# Minibinder interface with an Acidihalobacter phospholipase/carboxylesterase/thioesterase domain-containing protein

Target, possibly one domain of the full protein: MPPDTLDCLENGARTPRHTLVWLHGLGADGHDLSTFAGLLLPEMSGVLRQVFPHAPYRHIALWGGETRAWYGFDSLEFGTSEHAADIDESVALIREVLERERRMLPPDGRLILGGFSQGGVIALAAGLAGDIRIDGIVALSTYLWGEVPDKHHALPVFMAHGTDDPVIPLALARSSVGRLRQAGIDVDWSEYPMQHQICDTEMVDLARWLRARLVAPPEPSTGG

Starting binder, 92 residues: DEDEEEVEEIIKELLRKIRRLIRRALELIAGTTDPDKRERLFPFYLFQLKRLIAKYLRKIAEALGGDDDFVKDFTFFAFNFTVFSVDRRRRR

The two are predicted to dock like this:
């Protein structure tokens, strides 16, 4: 049974101006993305908090046992095989994390939710649900499960994928971007010549995108 | 000593999980007649195996402790082995 509150690895500022939350992929844990995340914005280390929740343990049939997972699935037909109840449960767990992190930030502080692979599915699902205000979503080597909610946040999304990804087909990622854009979501989309991974160029582009979101908005006459 | 015992336990756990994952992969690949589904199973399990090894290499590096250069090198290798491809020279 998943815990009421997720254990998290936490790095960075104690009194943050901004917070990034990172969701790992199947079989990993919160440490998996911590090295990558530490390389993104070294100049902001004094004001940036980064949080890495550990997914609960679940029995995963294709794994042959228990591993950390946000959700179970019956086959590699992604988009249809996933256990919807597990996704709902993981979204609720991440909602609690986001609520806690929002409370620690100043009123104009930025909160970004990101994830890789299975964690990216949860980042999109939780981030678009609209229950807790966040300021952007990072969805790496992943896809959109289910439908975009009718009442969703209009927030910026960074999505990236390997053209040679043998685990999550590029076509599924491209379809996901299309569905997000049709729903009015501002998706910054990039493809890289790589497999199921994060490459150097992707990190540069992501860091640039994050800086644009974490820097104070234009002077007050442009409001939001 | 206790550090060696901890590393031995980490290695034993890794080997058990590798054996389980490989057994599961072989069962599904052998049991699948659809060539499209079979073609996707192999890279899925290859990726999962690489990630499992990388996770446990990090655990071993942490258990060995002490030598900052060794731990950093091992952690960076594990980081680049499966999910990330970052040129180490660019960290300068």
């Amino acid at each position: 049974m998943p815990p009421d509150t997720l254990d998290c690895l936490e790095n960075g500022a104690r009194t943050p101006r901004h917070t990034l939350v990172w969701l790992h992929g199947l079989g990993a844990d919160g440490h998996d993305l911590s090295t990558f995340a530490g390389l993104l914005l070294p100049e902001m280390s004094g004001v940036l908090r980064q949080v890495f929740p550990h997914a609960p343990y679940r029995h995963i049939a294709l794994w042959g046992g228990e591993t950390r997972a946000w959700y179970g699935f019956d086959s590699l037909e992604f988009g249809t095989s996933e256990h919807a109840a597990d996704i709902d449960e993981s979204v609720a767990l991440i909602r609690e994390v986001l609520e806690r992190e929002r409370r620690m930030l100043p009123p104009d502080g930025r909160l970004i939710l990101g994830g890789f692979s299975q964690g990216g599915v949860i980042a999109l699902a939780a981030g678009l649900a609209g229950d807790i205000r966040i300021d952007g979503i990072v969805a790496l080597s992943t896809y959109l499960w289910g439908e975009v909610p009718d009442k969703h946040h209009a927030l910026p999304v960074f999505m990236a994928h390997g053209t040679d990804d043998p685990v999550i087909p590029l076509a599924l990622a491209r379809s996901s971007v299309g569905r997000l854009r049709q729903a009015g979501i501002d998706v910054d989309w990039s493809e890289y010549p790589m497999q199921h991974q994060i490459c150097d160029t992707e990190m540069v582009d992501l860091a640039r995108w994050l800086r644009a979101r974490l820097v104070a908005p234009p002077e007050p006459s442009t409001g939001g | 000593d206790e550090d060696e015992e901890e590393v031995e336990e980490i290695i034993k756990e890794l080997l058990r999980k590798i054996r389980r994952l490989i057994r599961r992969a072989l069962e599904l690949i052998a049991g699948t007649t659809d060539p499209d589904k079979r073609e996707r199973l192999f890279p899925f399990y290859l990726f999962q195996l690489k990630r499992l090894i990388a996770k446990y290499l990090r655990k071993i590096a942490e258990a060995l402790g002490g030598d900052d250069d060794f731990v950093k090198d091992f952690t960076f290798f594990a980081f680049n082995f499966t999910v990330f491809s970052v040129d180490r020279r660019r960290r300068r």

The site on the target includes a hydrophobic patch (L26, L62, W63, F73, L76), an acidic stretch (D29, D32), and a region around F36, F116 and H196 to D200. The binder meets it with three helices and a C-terminal loop.

All structures and effects on binding are computed, not measured. Each mutant is compared with its parent, the best design up to that point.

## Helix 2 and the hydrophobic surfaces

For the L41D mutant, predicted binding to the target deteriorates. Aspartate touches target L76 as leucine does, but neighboring binder R40 loses its hydrogen bonds to the backbone of target L76 and V167. The new charge may draw that arginine out of position, and the mutation is dropped.

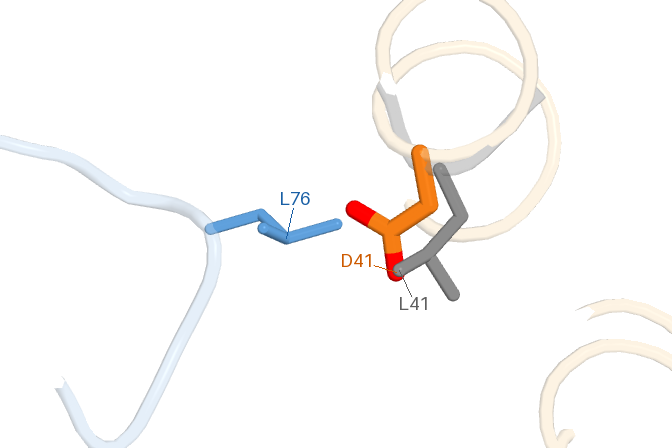
L41D beside target L76, with the old side chain gray, the new one orange and the target residue blue. Throughout, dashed lines are the polar contacts of just the one model drawn; some don't hold up in repeat predictions, and the text doesn't count them.

The F47L mutant's modelled grip on the target is looser than before. Binder F47 lies against target F116, V167 and H196, whereas leucine reaches only H196. A ring seems to span this surface better, and F47 stays.

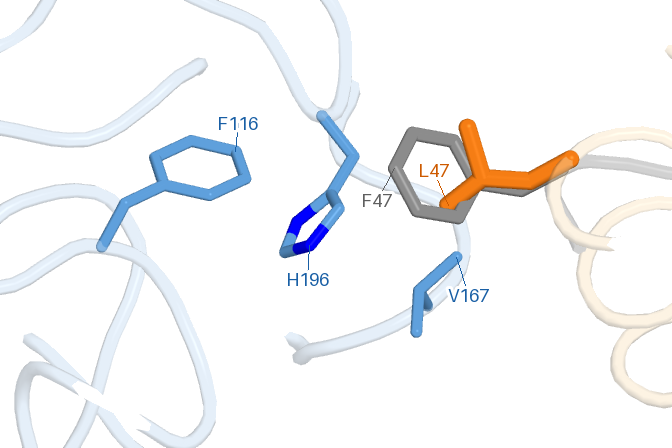
F47L with target F116, V167 and H196.

L52M is expected to leave the binder holding the target just as tightly. Methionine settles against target W63, which leucine only grazes, while binder R20 loses touch with target G64. The exchange brings no evident benefit, so the parent stands.

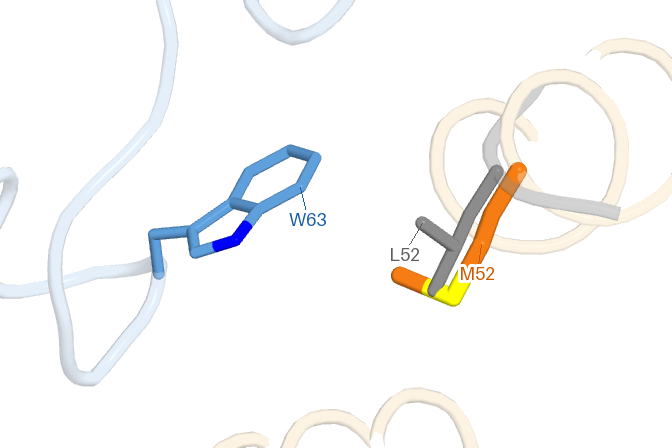
L52M beside target W63.

Together, F44M and F84L are predicted to strongly disfavor binding. Binder F44 nestles among target L26, L62, F73 and L76, while methionine meets only L76 and V167. In the binder's loop, L84 keeps target I198 but trades L33 and F36 for C199 and M203. Losing either ring could leave hydrophobic surface poorly covered, and neither mutation is kept.

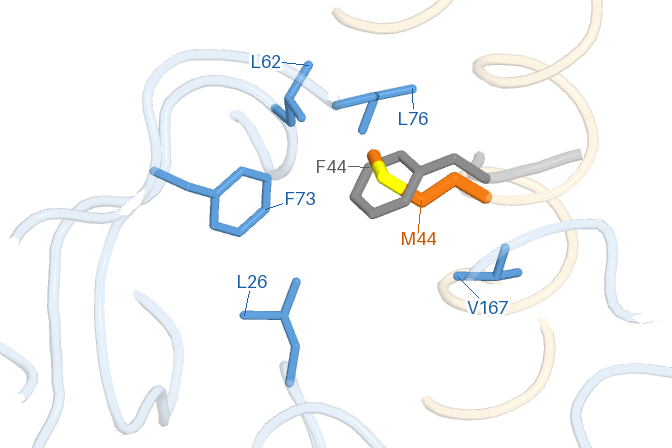
F44M among target L26, L62, F73, L76 and V167.

## The flanks and the acidic residues

If R20A and R58N are engineered into this binder, the target is expected to find it a looser partner. Binder R20 rests on target G64, while R58 forms a salt bridge with target D29 and touches H31. Neither shorter replacement holds a steady contact. The lost charge pair is a plausible cause, though not isolated here, and both arginines stay.

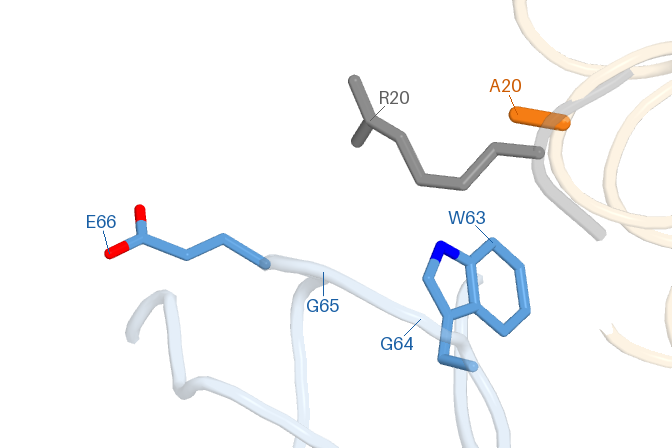
R20A near target W63, G64, G65 and E66.

With F79K, the computed affinity of the binder for the target rises. On helix 3, phenylalanine covers target T35, F36 and L39, whereas lysine only brushes T35, so the local contacts do not explain the gain. Elsewhere, binder Q48 gains hydrogen bonds to target W63 and the L26 backbone, and binder L52 closes on W63, although binder S85 loses its backbone bonds to target I198 and D200. The mutation may let helix 2 seat better. This mutant becomes the parent.

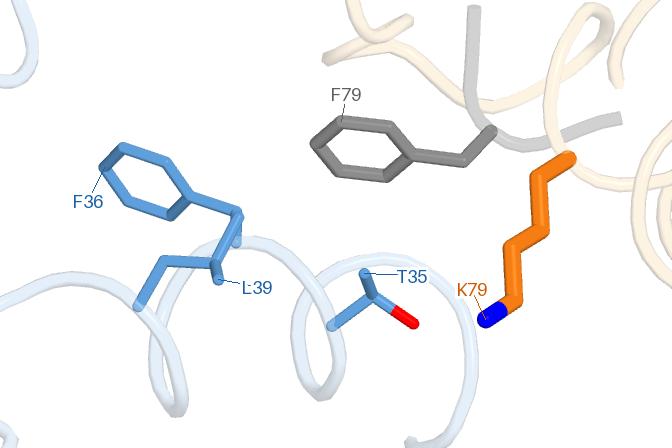
F79K with target T35, F36 and L39.

For the K55V and D87K double mutant, predicted binding improves. Binder K55 sits near target R68 and binder D87 near target D200, each facing its own kind of charge. Valine instead rests on target A28, and K87 forms a salt bridge with D200. Relief of repulsion probably helps, though the two contributions cannot be separated. Both mutations join F79K in the new parent.

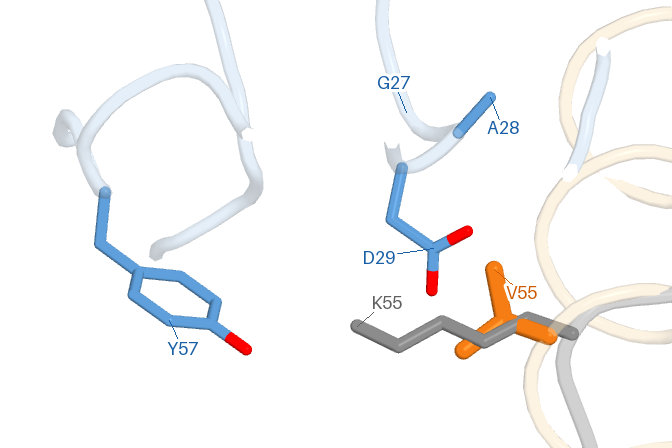
K55V near target G27, A28, D29 and Y57.

## The start of helix 2 and the end of helix 3

The F44M mutant's predicted grip is looser than the parent's. Methionine keeps target L76 but gives up L26, L62 and F73, suggesting that a flexible chain cannot fill the space of the broad ring. F44 stays. The earlier pairing with F84L costs more, which hints that binder position 84 also matters, although the parents differ.

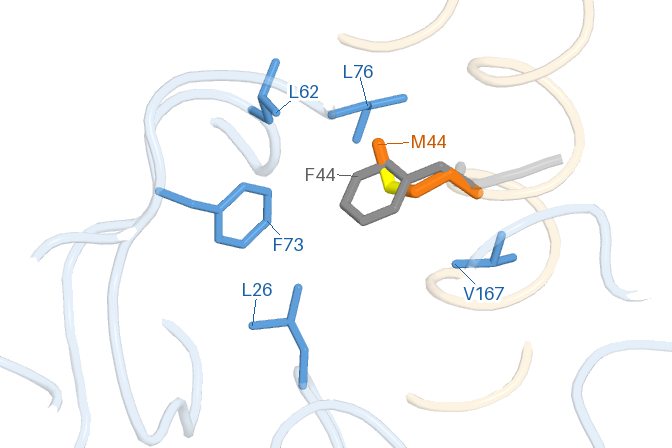
F44M with target L26, L62, F73, L76 and V167.

P43A with F47Y is predicted to leave binding just as tight. Alanine takes over proline's contact with target P166, and tyrosine holds target F116 and H196 while losing V167. Set beside F47L, this suggests that an aromatic ring reaching F116 is what counts. The parent is retained.

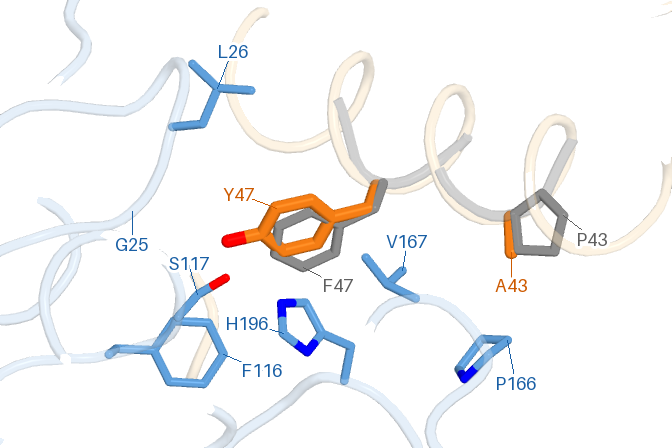
F47Y and P43A near target residues including F116, P166, V167 and H196.

L41I and F76Y together have a neutral influence on modelled binding. Isoleucine, like leucine, only skims target L76, and neither ring at binder position 76 has a steady partner. Binder R20 gains a hydrogen bond to the target G64 backbone, while binder F44 loses target L62. These conservative, peripheral mutations appear tolerated but are not carried forward.

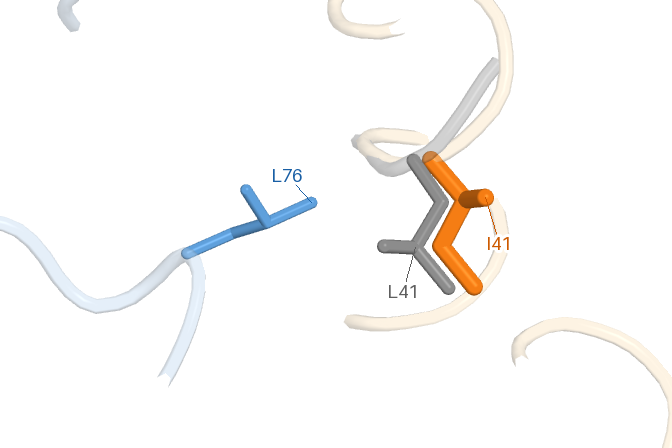
L41I beside target L76.

If K79L and T82R are introduced, the binder is predicted to become a looser partner. L79 loses lysine's faint contact with target T35. Binder T82 touches target D32, whereas R82 lies along target Q197 and C199, with hydrogen bonds to the backbone of P193, I198 and D200. The whole binder shifts, pulling its L28 off target L62 and its V83 off target D32 and F116. The new bonds apparently fail to make up for this, and the pair is dropped.

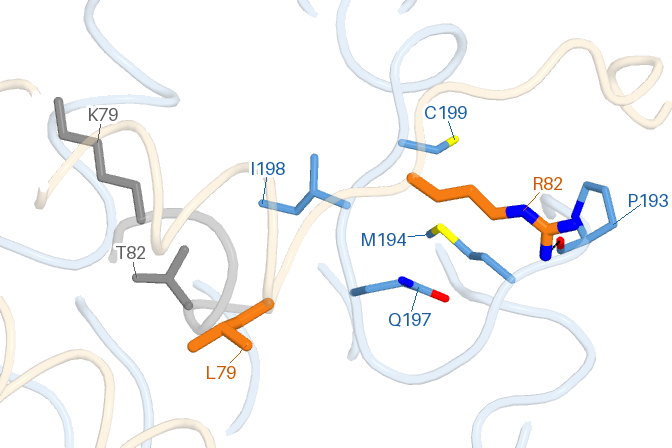
T82R and K79L, with the old binder laid onto the new pose, near target P193, M194, Q197, I198 and C199.

With P43A alone, computed affinity stays where it was. Alanine again touches target P166, so the proline ring seems dispensable. Binder F47 slips off target V167 and binder L28 off target L62 without evident cost. The parent keeps its proline.

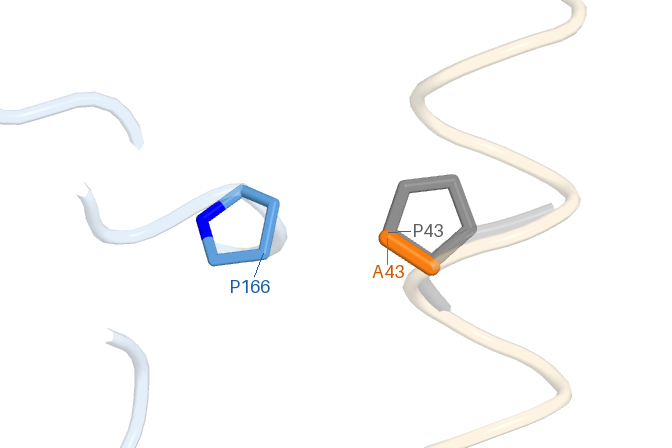
P43A beside target P166.

## Around target W63 and F36

For the L21F and Q48E mutant, binding is expected to persist unchanged. Phenylalanine on helix 1 leans on target W63 as leucine does. Glutamate keeps the hydrogen bond to W63 and the contact with target L26 but, lacking glutamine's amide donor, loses the bond to the L26 backbone. The surviving contacts seem sufficient, and the parent stands.

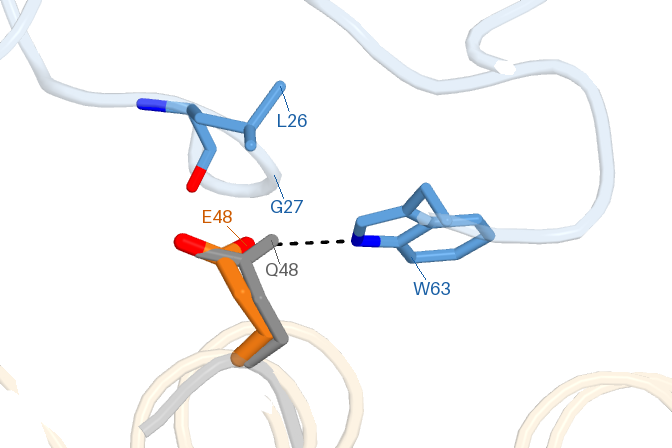
Q48E with target L26, G27 and W63.

The modelled grip of the F44S and F84V mutant is far looser than before. Serine retains only target L76 from the hydrophobic patch. Valine touches only target F36, where the parent's F84 also reaches L39, I198, C199 and M203. Shrinking both rings again appears to remove too much buried surface, and the mutant is discarded.

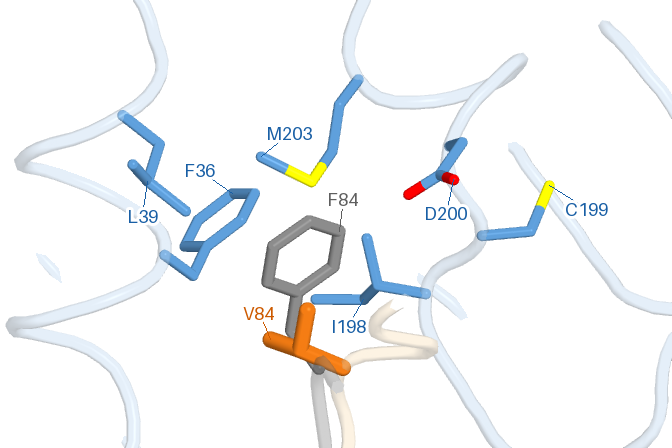
F84V among target F36, L39, I198, C199, D200 and M203.

L41Y with Q48S is predicted to leave the binder holding the target less tightly. Tyrosine makes fuller contact with target L76 than leucine does. Serine still hydrogen bonds to target W63 but no longer reaches L26. Since glutamate is tolerated, length may matter at binder position 48, though the bulky tyrosine could also be responsible. Neither mutation is kept.

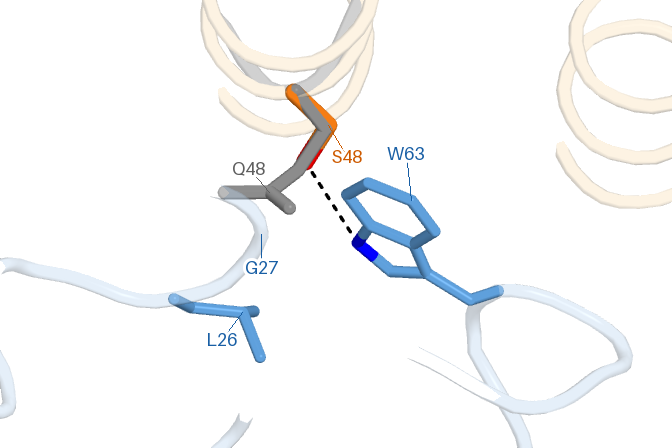
Q48S with target L26, G27 and W63.

L21F and E62D have a neutral influence on predicted binding. Binder F21 preserves the contact with target W63, and aspartate gives up only glutamate's glancing touch on target H31. Binder R20 and R24 lose some packing along target L62 to G64, apparently at little cost. The parent is unchanged.

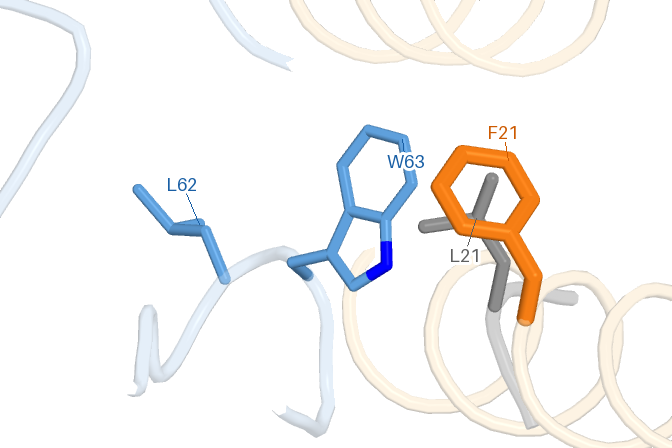
L21F beside target L62 and W63.

## The whole interface

The best design carries F79K, K55V and D87K. It is predicted to bind more tightly than the starting binder, and its interface is modelled with confidence.

Final binder: DEDEEEVEEIIKELLRKIRRLIRRALELIAGTTDPDKRERLFPFYLFQLKRLIAVYLRKIAEALGGDDDFVKDFTFFAKNFTVFSVKRRRRR

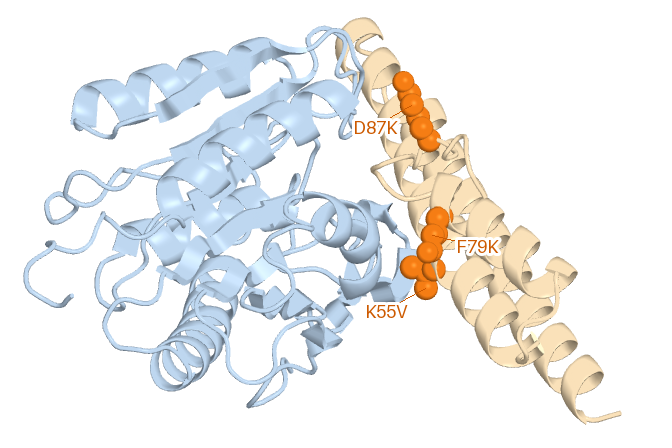
The final complex, with the target pale blue, the binder pale orange and the side chains that differ from the start as orange spheres.

The predictions favor aromatic side chains at three binder positions: F44 in the patch of target L26, L62, F73 and L76, phenylalanine or tyrosine at 47 against target F116 and H196, and probably F84 between target F36 and I198, though that position is only mutated alongside 44. Polar binder residues support them: R40 bonds to the target backbone, glutamine or glutamate at 48 spans target L26 and W63, and R51, R58 and K87 pair with target D32, D29 and D200, respectively. Lysine is preferred to phenylalanine at binder position 79, and valine at 55 is favored in combination with K87. Binder positions 21 and 43 allow some variation.

The changes to avoid, by the same predictions, are shrinking the aromatic anchors, placing aspartate at binder position 41, removing R20 and R58 together, setting like charges face to face, and adding loop contacts that displace the rest of the binder.